# Side-chain changes in a minibinder for a Streptomyces ATP-binding protein

The target is an ATP-binding protein from Streptomyces.

Target sequence: MQGVPVRAAEARNFVHDLLHKIGSPVDDLALVDALLVTTELVTNAQRHGGGLTGFTARVVEGCLEVAVEDGSAHCPAAASPQTPGRDPGATGGYGWPLIQRLARSVEITATVTGKTIRVILPL

Starting binder sequence: MRIDDMNFSQFKKEVSRVAALAIAQAPEKAAKIRRLASLLKNPKPEHKEEKLKAMGLFPDGIDEEVAANMRLMIRQVFRGWSEGRKEWFSQ

Predicted structure:
Amino acid sequence: MQGVPVRAAEARNFVHDLLHKIGSPVDDLALVDALLVTTELVTNAQRHGGGLTGFTARVVEGCLEVAVEDGSAHCPAAASPQTPGRDPGATGGYGWPLIQRLARSVEITATVTGKTIRVILPL
Amino acid sequence: MRIDDMNFSQFKKEVSRVAALAIAQAPEKAAKIRRLASLLKNPKPEHKEEKLKAMGLFPDGIDEEVAANMRLMIRQVFRGWSEGRKEWFSQ
């Protein structure tokens, strides 16, 4: 996707179509997880990152790579896995612990205007 | 109690509770939310694409926690199918 989606639904639709267009069979649970993580990444950028300024998704070597860019230098990965609150599976919402649980890897890179969060999901 | 830890009877009750919250927040989507709740309480693999499309039902206007819980309940059905849980196929 070259443009920045206005809403999480647009990003989900792009990822859904991407995973069906590549012709490779994708496990149903992996597809659900891809849609969940995409939703949380975009929502997090919009609600806590000062706005979504970049979005890409592509399939690389049997994995889905989703990257979001926002305008905030604040890094959610600074939070401890033992941060007080509910278990990630029970809390929902802004979902950083959920992203970390479902992703094979998460990488955060500073940019001139904010940051890029890049997530690798197994397919 | 986490959704992951519920038996199917508990899961069905939680689906009904969260669906009611979602309907109260977005009454214009009530028919779709009721359909999704029905599909989650009688989960059949031939309806899996409809469940996947429902991941997008919860845009603006629904509380983030309610929407996330609905999506996690969808995920739990797919997890149950992946793990071969008997009660999820016995309808």

All structures and binding effects described here are computed predictions, not measurements.

## R75->L

The first candidate puts leucine in place of binder R75, which reaches from helix 4 across target L29, V32 and L36 and forms a salt bridge with D33. The predicted effect is strongly negative, so the starting design remains the incumbent. No reliable binding geometry emerges, perhaps because leucine offers nonpolar surface but no charge for D33.

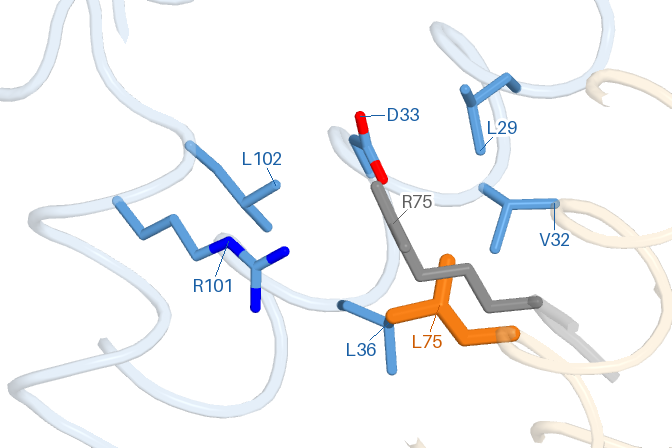
R75->L, with the old side chain gray, the new one orange, and target residues including V32, D33 and L36 blue. Here and below, any dashes link polar atoms that lie close in one sampled model; a bond that most other predictions lack is treated as absent in the text.

## A68->R

Binder A68, on helix 4, has no consistent contact with the target. Arginine here is heavily disfavored by the calculation. The binder's placement becomes uncertain, leaving no contacts to explain why.

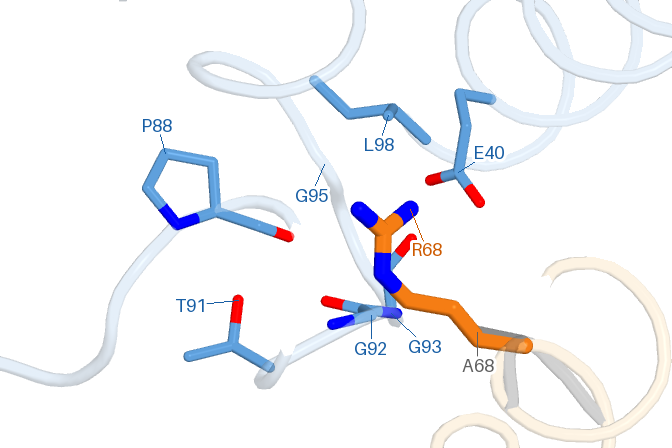
A68->R overlaid on the incumbent's pose, near target E40, G93 and L98.

## K48->F/E64->D/L72->F

Binder K48 pairs with target D28, binder E64 meets target R47 and Y94, and binder L72 grazes target G92 and L98. Changing all three is expected to hurt badly. The complex is poorly defined; losing the lysine's salt bridge may contribute, but no change is isolated.

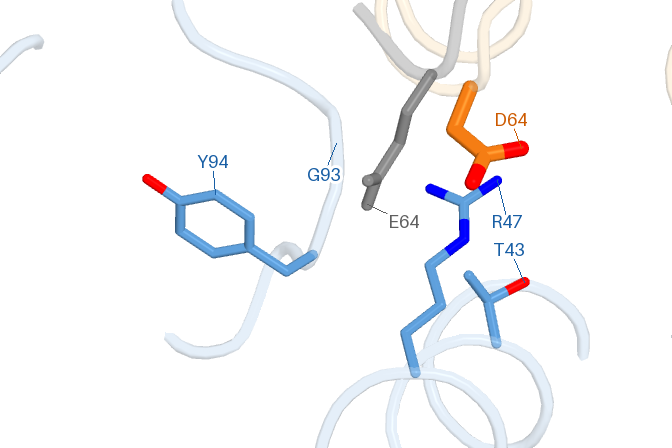
E64->D overlaid on the incumbent's pose, beside target R47 and Y94.

## R75->D

This change reverses the charge of the binder residue paired with target D33. The calculation strongly disfavors it. No dependable pose results, plausibly because aspartate repels D33 and is too short to cover the neighboring nonpolar residues.

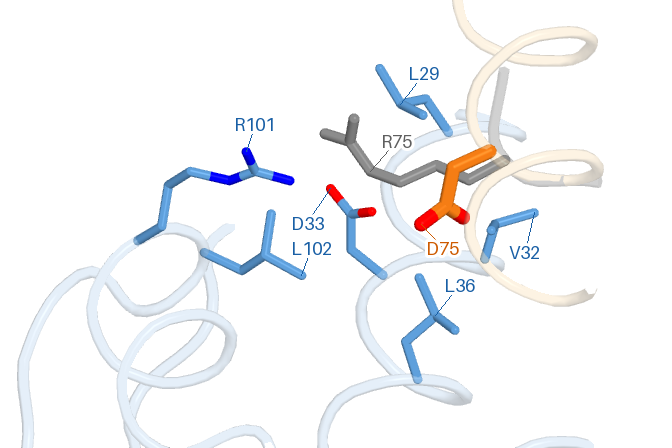
R75->D overlaid on the incumbent's pose, with target V32, D33 and L36.

## R75->Y

Tyrosine brings a ring to where binder R75 lies over target L29, V32 and L36. A large negative effect is predicted. The docking is uncertain, suggesting that a ring and hydroxyl cannot replace the charge that pairs with target D33.

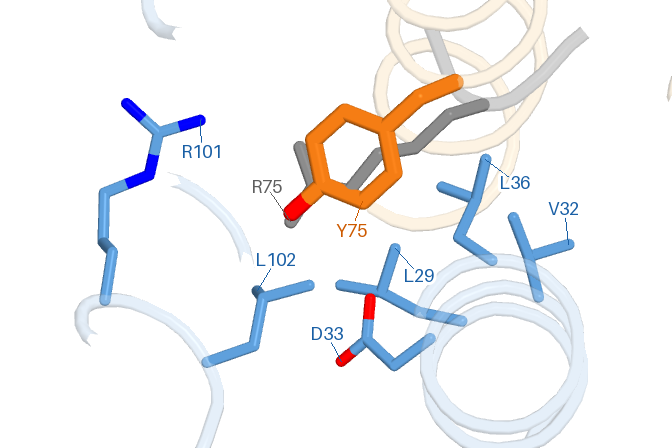
R75->Y among target L29, V32, D33 and L36.

## M55->R/L72->F/R75->K

Binder M55, on helix 3, shares target V32 and L36 with binder R75, while binder L72 only brushes the target. The combined change is expected to hurt greatly, and yields no trustworthy arrangement. Lysine preserves the charge at 75, but its shorter reach, a new charge against nonpolar surface at 55, or the ring at 72 could each be responsible.

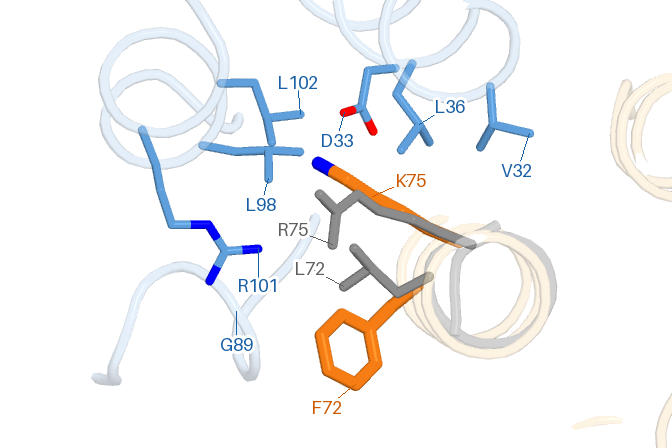
R75->K and L72->F overlaid on the incumbent's pose, near target D33, L36 and L98.

## R75->W

The largest aromatic side chain replaces binder R75 beside target V32, D33 and L36. It is strongly disfavored by the calculation. The binder finds no clear seat, so added nonpolar area apparently does not compensate for the salt bridge.

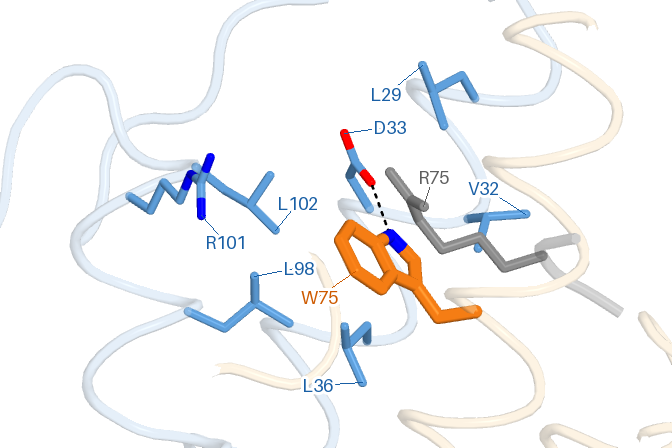
R75->W with target V32, D33, L36 and L98.

## F78->K

Binder F78, on helix 4, rests against target D28 and V32. With lysine there, the predicted effect is sharply negative. The pose is unresolved; any attraction to D28 seems a poor exchange for the ring's packing.

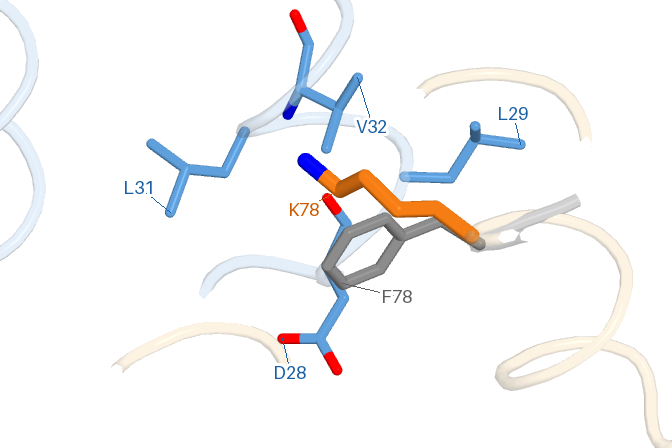
F78->K overlaid on the incumbent's pose, beside target D28 and V32.

## F78->M

Methionine offers a flexible nonpolar chain where binder F78 meets target D28 and V32. The change is expected to hurt, though less than lysine. Placement is again uncertain, and methionine probably replaces only part of the ring's broad surface.

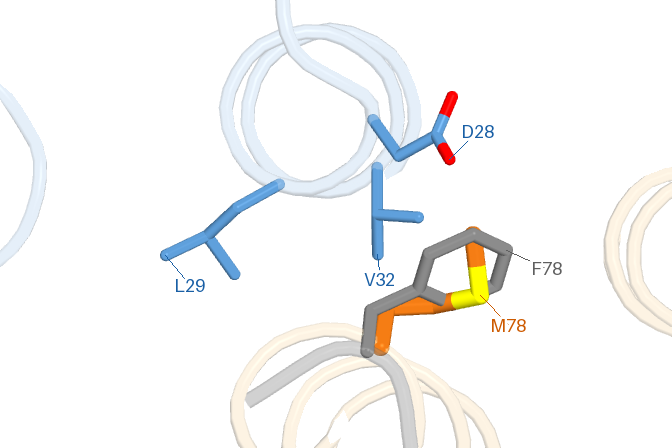
F78->M beside target D28, L29 and V32.

## R2->V/N69->M/R75->I

Binder R2 touches target A90 from a loop, binder N69 has no regular partner, and binder R75 bridges to target D33. The calculation heavily disfavors this candidate and cannot place it reliably. Losing R75 may suffice to explain that, although the other changes are not tested separately.

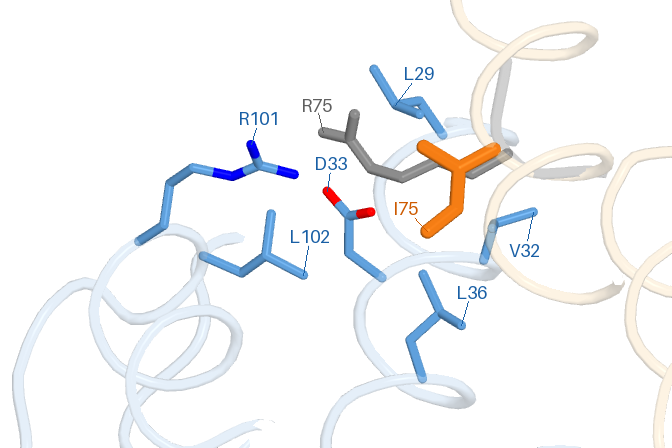
R75->I overlaid on the incumbent's pose, near target V32, D33 and L36.

## L52->W/R71->E/R75->K

Binder L52 contacts target L31, binder R71 lies on target L36 near the like-charged R12, and binder R75 pairs with target D33. The predicted effect of replacing them is strongly negative. Without a settled pose the cause is unclear, but a positive charge at 75 is not enough to sustain this combination.

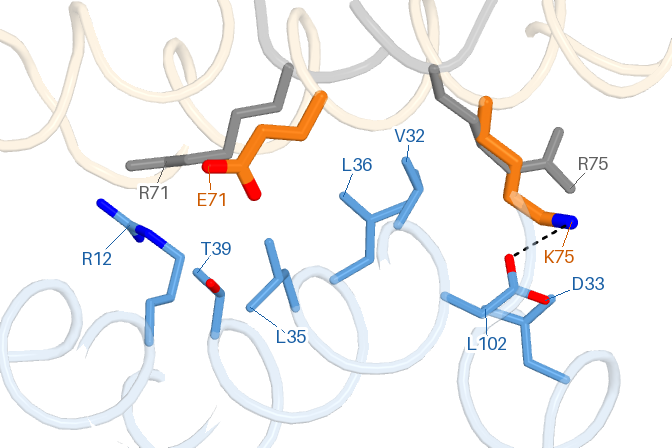
R75->K and R71->E with target R12, D33, L36 and T39.

## F78->D

Aspartate replaces the binder ring that covers target D28 and V32. This is expected to hurt severely. The geometry is indeterminate, with lost packing and repulsion from D28 as likely causes.

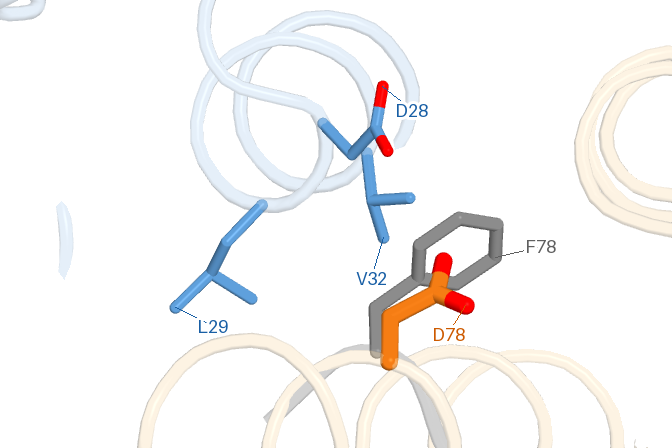
F78->D overlaid on the incumbent's pose, near target D28, L29 and V32.

## E64->W

Binder E64, on helix 4, forms a salt bridge with target R47 and touches Y94, but sits near the target's acidic E40. Tryptophan is strongly favored by the calculation, and this candidate becomes the incumbent. The indole lies against target R47, R86 and Y94, and Y94 also gains a hydrogen bond from binder E65 and contact with binder L72. Fuller packing around the tyrosine and relief of repulsion probably outweigh the lost salt bridge.

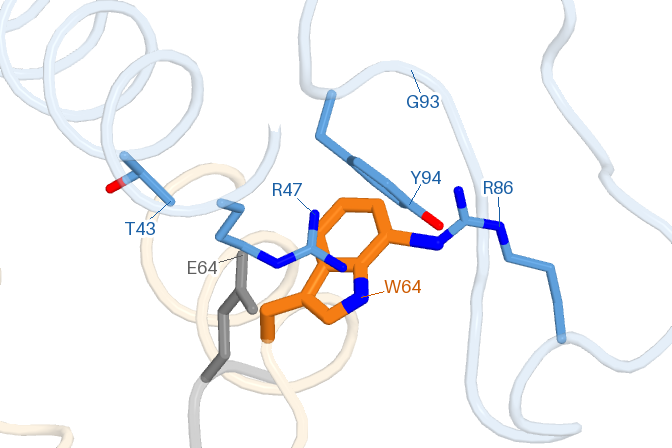
E64->W with target R47, R86 and Y94.

## P59->D

Binder P59 sits in a loop without a lasting target contact. The predicted effect of aspartate is positive, and it joins W64 in the incumbent. D59 forms a salt bridge with target R12, which binder M55 now touches too. The added charge pair is the likely source of the gain.

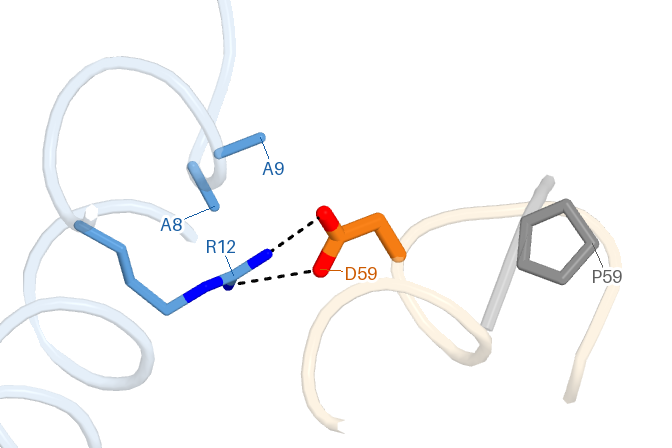
P59->D near target A8, A9 and R12, with the previous binder overlaid on the new pose.

## A68->R

In the present incumbent, binder A68 touches target Y94. The predicted effect of arginine is now about neutral, and alanine stays. R68 pairs with target E40 and contacts Y94 and L98, gains perhaps offset by the cost of confining a long, charged chain. Its different outcome in the starting design suggests that the surrounding residues matter.

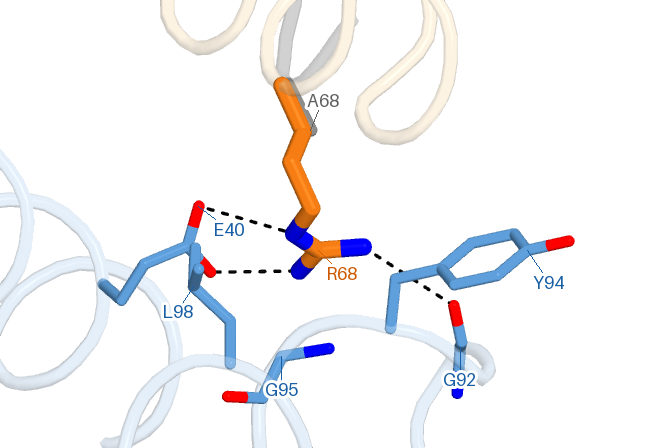
A68->R among target E40, Y94 and L98.

## F78->D

Binder F78 still covers target D28 and V32 when aspartate is tried in this incumbent. The calculation strongly disfavors the change. D78 retains contact with V32 but not D28, consistent with like charges avoiding each other and with a smaller packing surface.

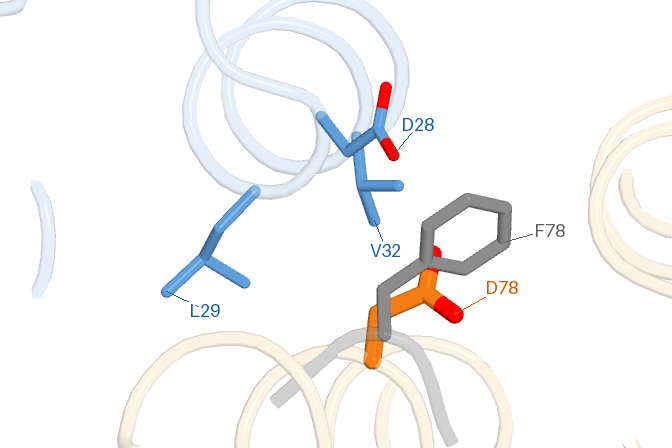
F78->D beside target D28, L29 and V32.

## E65->N/F78->I/R79->P

Binder E65 hydrogen-bonds to target Y94, binder F78 meets target D28 and V32, and binder R79 skims target L29. Together the changes are expected to hurt greatly. I78 keeps the ring's partners, but N65 loses Y94, and binder M55 and L72 lose target R12 and L98, respectively. Proline may also distort helix 4, though the individual effects cannot be separated.

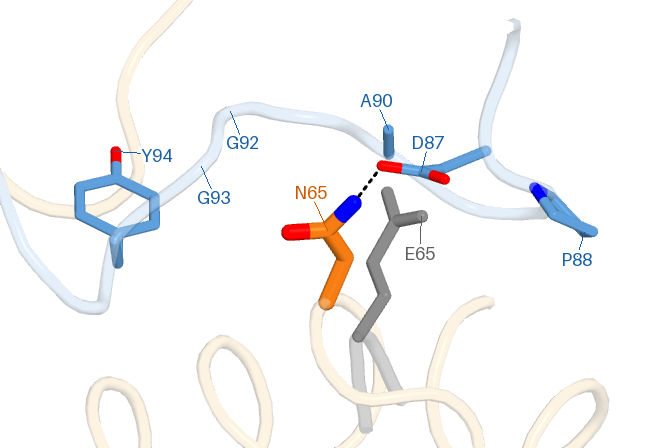
E65->N near target D87, G92, G93 and Y94.

## L52->I/W64->E/A68->I

Binder L52 now touches target L31, V32 and L35, binder W64 lies against target R47 and Y94, and binder A68 also meets Y94. The calculation favors this candidate, and all three changes pass into the incumbent.

The restored E64 regains its salt bridge with target R47 and hydrogen-bonds to target H48 and the Y94 backbone. I68 fits against target E40 and Y94, while I52 keeps only V32. Binder R71 now pairs with E40, possibly easing that residue's repulsion of E64. Glutamate may suit position 64 better with this packing beside it, but no single change can take the credit.

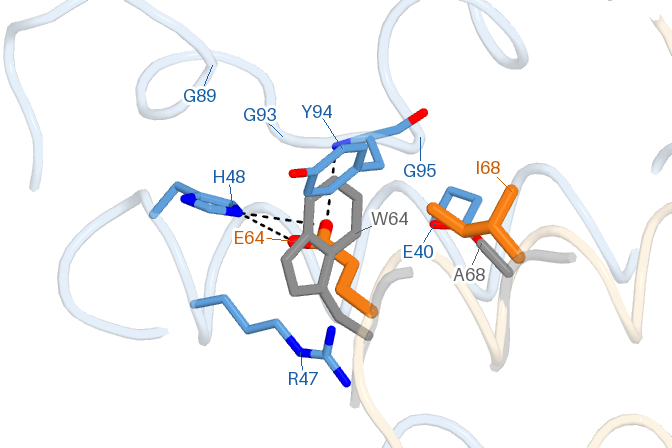
W64->E and A68->I with target E40, R47, H48 and Y94.

## E65->D/R75->L/S82->Y

Binder E65 contacts target Y94, binder R75 pairs with target D33, and binder S82 touches target L29. The predicted effect is strongly negative, and the incumbent stands. D65 keeps Y94, L75 meets target V32, L36 and L102, and Y82 hydrogen-bonds to target D28. Binder R79 takes over D33, while binder D4 loses its salt bridge to target R101. The earlier single changes point to the loss of R75 as a likely cause.

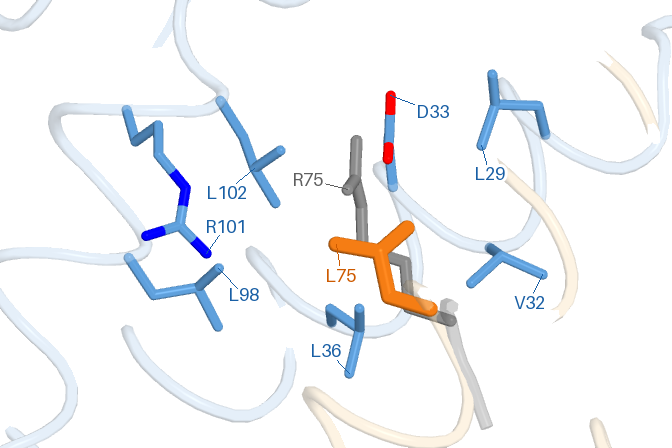
R75->L among target V32, D33, L36 and L102.

## What the target wants from a binder

The best design carries L52->I/P59->D/A68->I and is strongly favored over the start by the calculation.

Final binder sequence: MRIDDMNFSQFKKEVSRVAALAIAQAPEKAAKIRRLASLLKNPKPEHKEEKIKAMGLFDDGIDEEVAINMRLMIRQVFRGWSEGRKEWFSQ

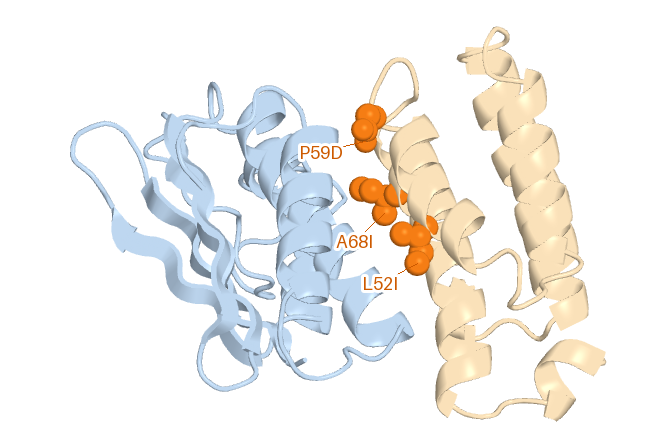
The final complex, with the target pale blue, the binder pale orange and the side chains that differ from the start as orange spheres.

The predictions favor arginine at binder position 75, spanning target L29, V32 and L36 while pairing with D33, and phenylalanine at 78 against target D28 and V32. Nonpolar binder residues at 52 and 55 share this surface. Around it, binder D4, K48, D59 and R71 complement target R101, D28, R12 and E40, respectively, although only D59 is tested alone.

Near target R47 and Y94, the predictions favor either tryptophan at binder position 64 or, better still, glutamate there together with isoleucines at 52 and 68. They argue against uncharged or acidic replacements for binder R75 and against trading F78 for methionine or, especially, a charged residue. Lysine at 75 and proline in helix 4 also merit caution, though both appear only alongside other changes.